User: A methionine lies on a helix of ribose-5-phosphate isomerase from Candidatus Nomurabacteria, at the site facing an 84-residue minibinder.

Target sequence: MLSKLEKLLNSMKIFIGTDHAGYVLKEKLMSSLKAQGYEIIDKGAYEYNEGDDYPDFVVPVAREVYKDPNNVKGIILGATGEGEAITANKFPHIRAVAYYGQSKCIVDDEADIIVRSRQHNNTNILSLGARYLTEETMMKAVDLWLNTPFSEGERHIRRLGKIDQIRIND

Starting binder: FDDDSEPLTFEELRELLIQYYGPKAANVKDENGNNAFDEFHEALFKYYQALENGEPSNKYMRQASKAMMKFEEIAEEEGIIPPQ

How are mutations judged?

Model: Each design is compared with the parent, the best design so far. All structures and outcomes here are computed, and no affinity is measured. Mutated residues belong to the binder, and the residues they touch belong to the target.

User: What about A64I, K66F and E72F in helix 3? A64 grazes that methionine, M12, K66 rests on G37, and E72 has no steady partner.

Model: The predicted effect is negative, with no reliable pose. Larger hydrophobic side chains may crowd this face.

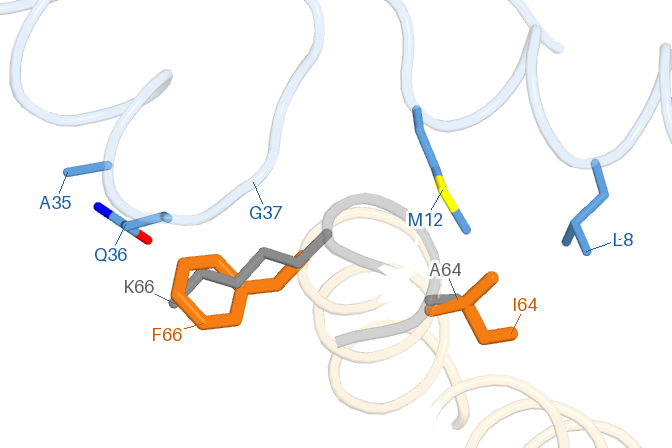
K66F and A64I near target M12 and G37, with old side chains gray, new ones orange and target residues blue. Throughout, dashed lines are the polar contacts of just the one model drawn; the text follows the consensus of the predictions, so the two can differ.

User: And Y48R, N58Q and S65D? Y48 brushes target L8, N58 hydrogen-bonds to Y38 and touches N147, and S65 skims M12 and G37 through E39.

Model: Their predicted effect is negative, and the placement becomes uncertain. Aspartate might repel target E39, though no mutation is isolated.

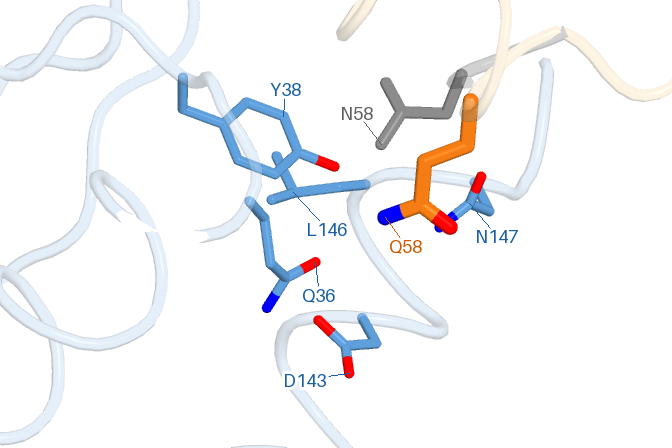
N58Q on the parent's pose, near target Y38 and N147.

User: Next come L8S, K66H and E72F. The binder's loop residue L8 lies against K4, K66 meets G37, and E72 is free.

Model: This gives a negative predicted effect and no dependable pose. Serine may give up useful packing.

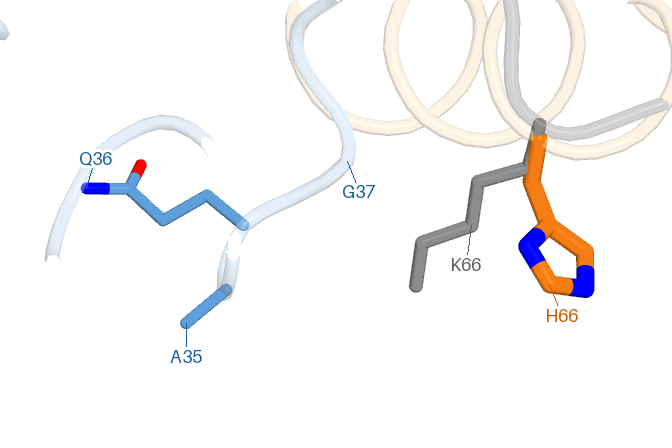
K66H on the parent's pose, near target Q36 and G37.

User: What of F1M, L16I and L44H? F1 touches K7, L16 in helix 1 covers K4 and L5, and L44 in helix 2 meets target L8.

Model: The predicted effect is negative, with the pose unresolved. Polar histidine may be a poor partner for leucine.

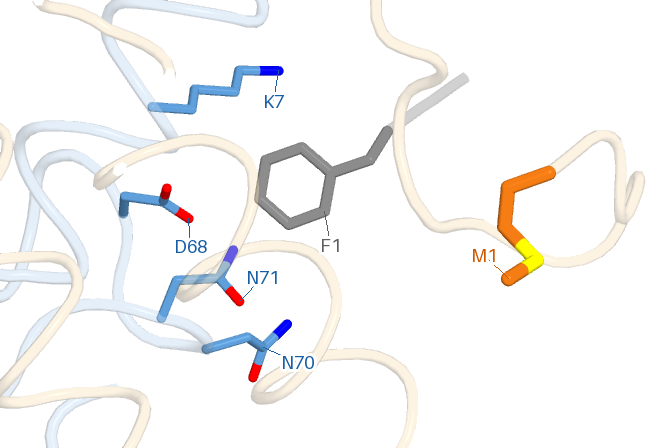
F1M on the parent's pose, near target K7.

User: How about M61D, R62K and S65R? M61 packs against M12, R62 hydrogen-bonds to Q36's backbone, and S65 has only glancing contacts.

Model: The predicted effect is strongly positive, making this the parent. The binder shifts, and R65 lies along M12, G37 and Y38, hydrogen-bonding to Y38. D61 only grazes M12, and K62 grazes N147. Arginine's reach may help, but the three mutations come together.

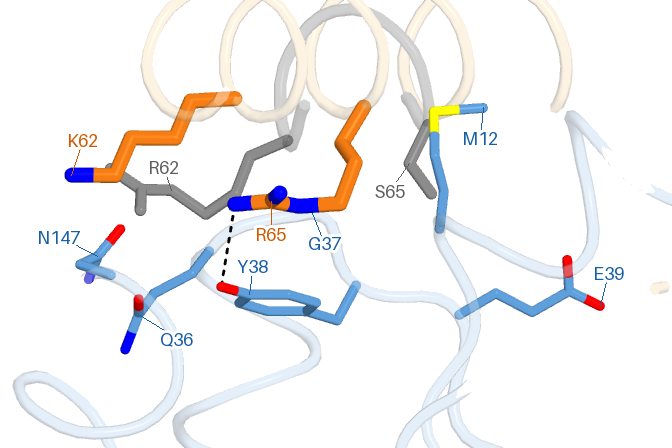
S65R and R62K near target M12, G37, Y38 and N147.

User: And L16F alone, where leucine now covers M1, L2 and L5?

Model: Its predicted effect is negative. Phenylalanine touches the same residues, so the contacts do not explain why.

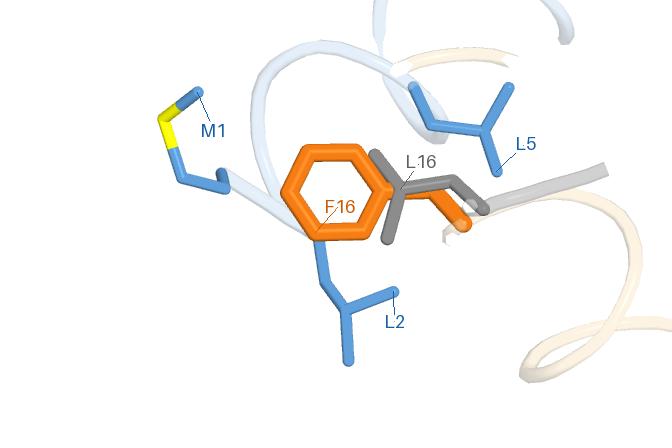
L16F near target M1, L2 and L5.

User: Consider L44R, N58W and R65I. L44 covers target L8 and M12, N58 bonds to N147's backbone, and R65 bonds to Y38.

Model: The predicted effect is strongly negative, leaving no trustworthy pose. Two hydrogen-bonding side chains go, and a charge faces a hydrophobic patch. Either could hurt.

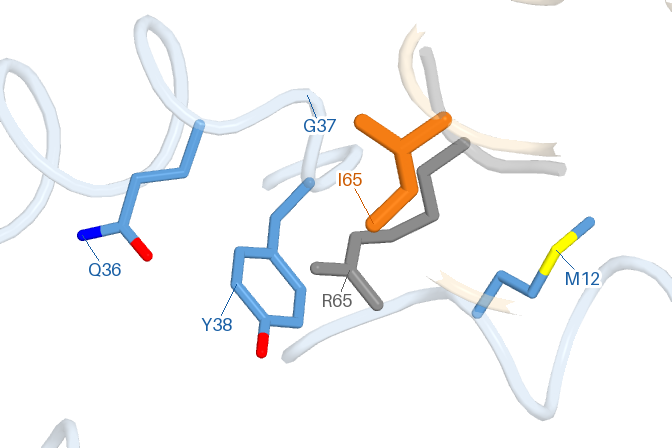
R65I on the parent's pose, near target M12, G37 and Y38.

User: What about L8G, L44K and L51A? Binder L8 touches M1 and K4, L44 covers target L8 and M12, and L51 skims target L8 and S11.

Model: Here the predicted effect is strongly negative, and the placement is unclear. Removing three leucines probably strips away hydrophobic packing.

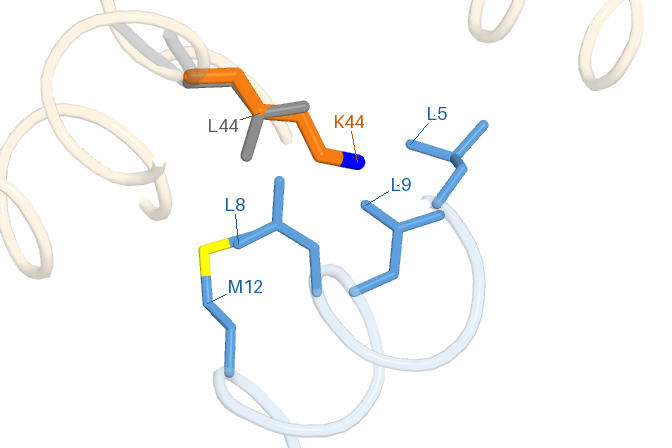
L44K on the parent's pose, near target L8 and M12.

User: And N58E, replacing the asparagine bonded to N147's backbone?

Model: The predicted effect is about neutral, so the parent stays. Glutamate forms a salt bridge with R118 and touches P149, perhaps trading one polar contact for another of similar worth.

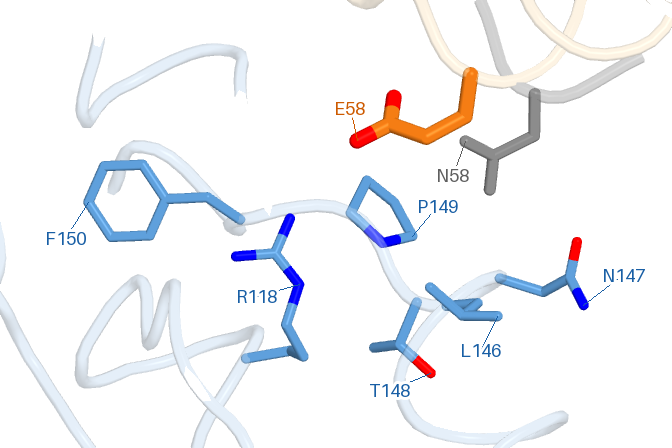
N58E near target R118, N147 and P149.

User: How do F1Y, L13I and L17I fare? F1 now lacks a steady partner, L13 brushes target L5 and L8, and L17 rests on L5.

Model: They have a strongly negative predicted effect, with no settled pose. Isoleucine branches close to the backbone, which may disturb helix 1 or its fit.

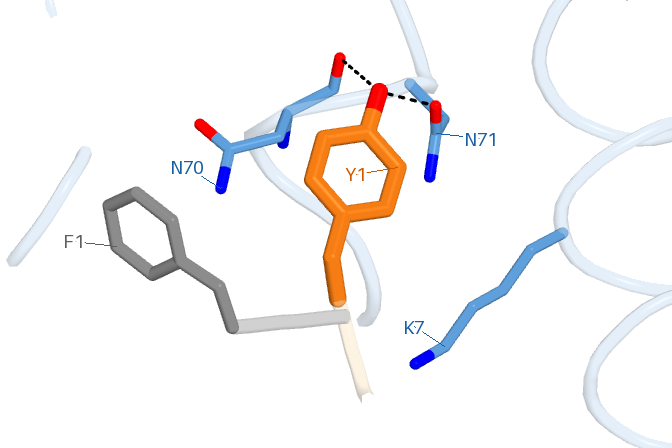
F1Y near target K7, N70 and N71.

User: And F1Y with D2N and M69V? F1 and D2 have no steady contacts, while M69 touches G37.

Model: The predicted effect is roughly neutral, and the parent remains. Y1 reaches K7, N2 and V69 make only light contacts, and R65 loses its bond to Y38. The tolerance of F1Y here suggests the isoleucines cause the previous design's loss.

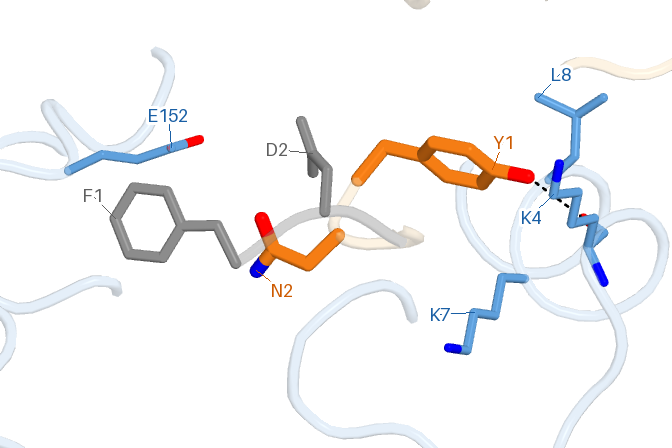
F1Y and D2N near target K7 and E152, with the parent laid onto the new pose.

User: What of L16I, Y48L and K62Y? L16 covers M1, L2 and L5, Y48 meets target L8, and K62 grazes N147.

Model: A strongly negative predicted effect follows, without a credible pose. L16I appears in a second losing design, though never alone.

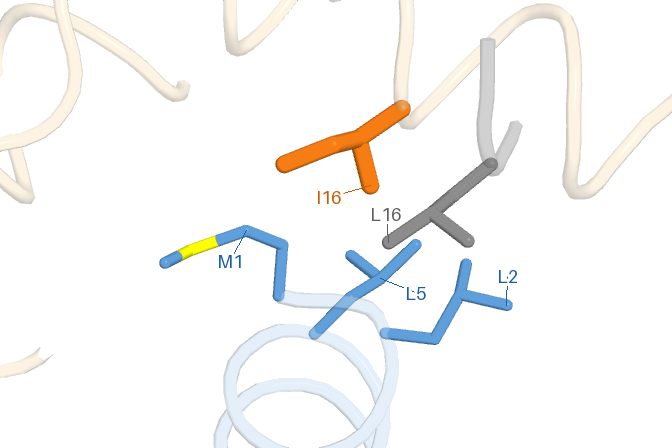
L16I near target M1, L2 and L5.

User: What if D61M restores methionine where aspartate hardly reaches M12?

Model: The predicted effect is strongly positive, and this becomes the parent. M61 packs against M12, G37 and Y38, while R65 trades Y38 for a salt bridge with E39 and a bond to G37's backbone. A flexible hydrophobic side chain probably suits this surface better than a charge, so the earlier gain likely comes despite M61D.

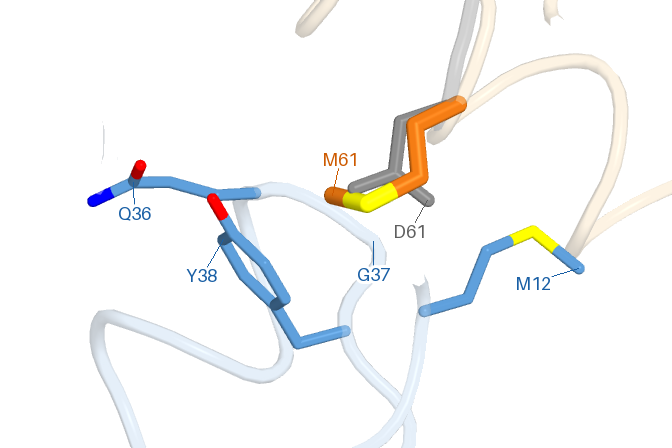
D61M near target M12, G37 and Y38, with the parent laid onto the new pose.

User: And F1L, L17Y and L44F? F1 now touches target K7 and L8, L17 meets L5, and L44 meets target L8.

Model: Together their predicted effect is strongly negative. F44 spreads over target L8, L9 and M12, Y17 keeps L5, and the new leucine only brushes K7 and N71. The rings may fit poorly, or F1's packing may be missed.

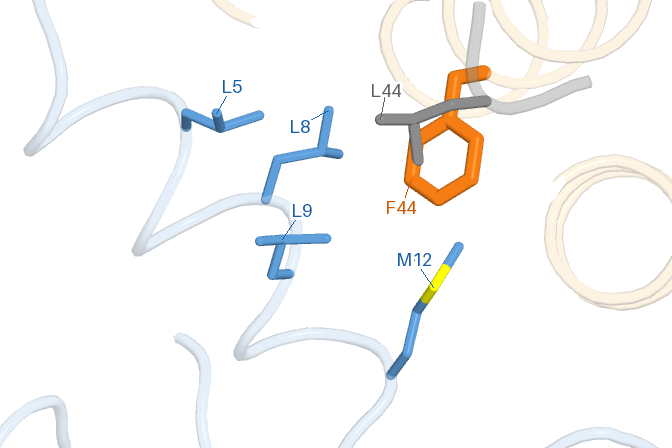
L44F near target L8, L9 and M12.

User: How about D2H, L44M and K62S? D2 bonds to N70 and N71, L44 touches target L8, and K62 bonds to A35's backbone.

Model: The predicted effect is strongly negative. M44 keeps its partner and S62 bonds to Q36's backbone, but H2 has no steady contact, and binder Y47 loses target L8, S11 and M12. Those losses may account for it.

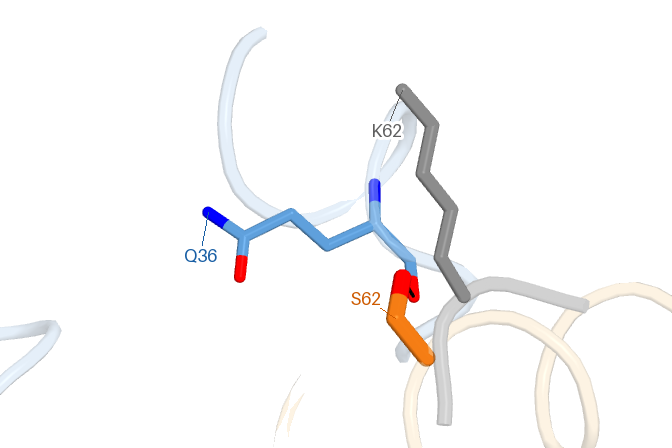
K62S near target Q36, with the parent laid onto the new pose.

User: And K62Q, R65A and M68Q? K62 bonds to A35's backbone, R65 pairs with E39 and touches M12 and G37, and M68 meets L9.

Model: The predicted effect is positive, giving a new parent. Q62 bonds to Q36's backbone and lies against Y38, while A65 and Q68 make only light contacts. Binder L44 gains L9 and M12, which may help offset the lost salt bridge. No single mutation can take the credit.

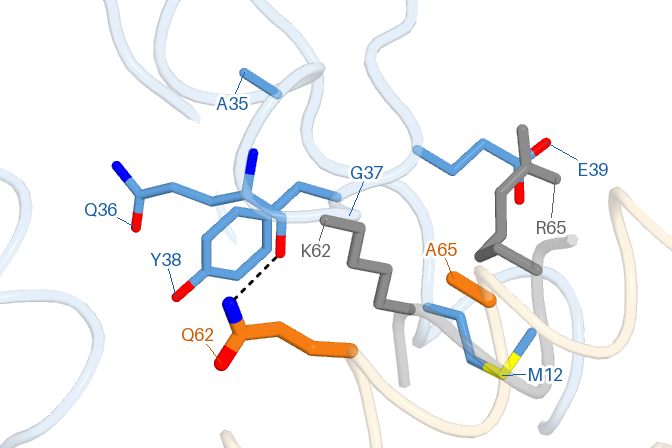
R65A and K62Q near target M12, Q36, Y38 and E39.

User: What about Q62N, shortening the side chain that meets Q36 and Y38?

Model: Its predicted effect is strongly negative. Asparagine keeps both contacts and adds G37, so contacts alone do not explain the drop. Its shorter reach might strain the fit.

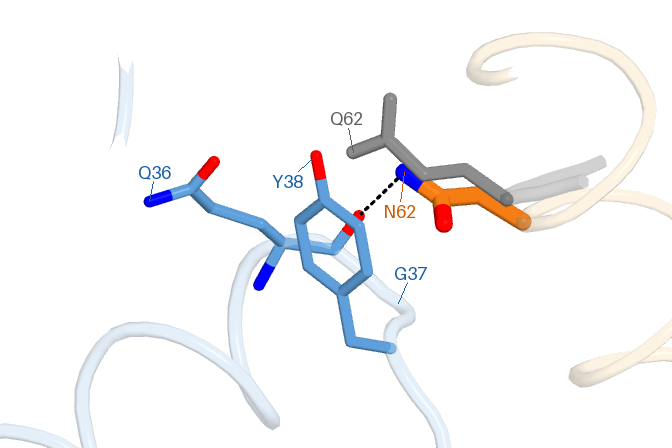
Q62N near target Q36, G37 and Y38.

User: And L8V, L16Q and L17E? Binder L8 touches M1 and K4, L16 covers M1 and L5, and L17 meets L5.

Model: The predicted effect is strongly negative, with no reliable placement. Polar side chains probably cover the target's hydrophobic M1 and L5 poorly.

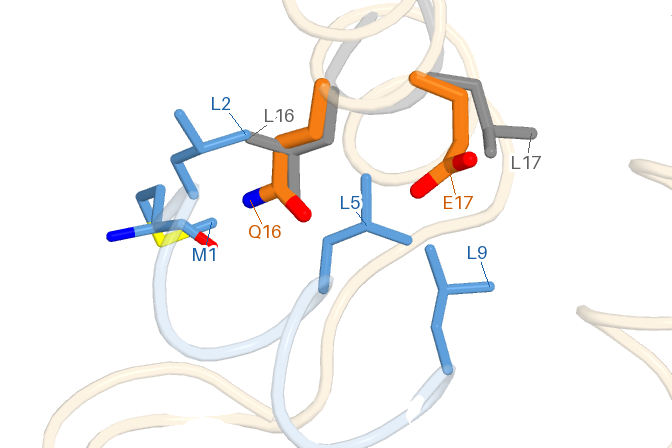
L16Q and L17E on the parent's pose, near target M1 and L5.

User: Which design is best overall?

Model: The one from K62Q, R65A and M68Q. It differs from the start by R62Q, S65A and M68Q, and has a confident, far better predicted interface.

Final binder: FDDDSEPLTFEELRELLIQYYGPKAANVKDENGNNAFDEFHEALFKYYQALENGEPSNKYMQQAAKAQMKFEEIAEEEGIIPPQ

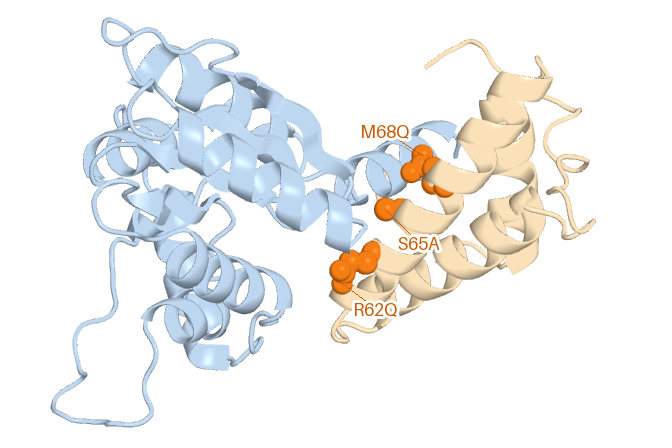
The final complex, with the target pale blue, the binder pale orange and the changed side chains as orange spheres.

User: What does this target want from a binder?

Model: The predictions favor hydrophobic cover along the target's first helix: binder leucines 8, 16, 17 and 44 against M1, K4, L5, L8, L9 and M12. Binder Y20, Y47 and Y48 add packing, the latter two also hydrogen-bonding to S11 and K4.

On helix 3, they favor methionine at 61 against M12 and Y38, and glutamine at 62 reaching Q36's backbone. Position 58 accepts asparagine or glutamate, and 65 can be small in the final design.

They disfavor aspartate at 61, asparagine at 62 and phenylalanine at 16. Polar or charged replacements for the interface leucines also look best avoided, though that evidence comes only from combined mutations.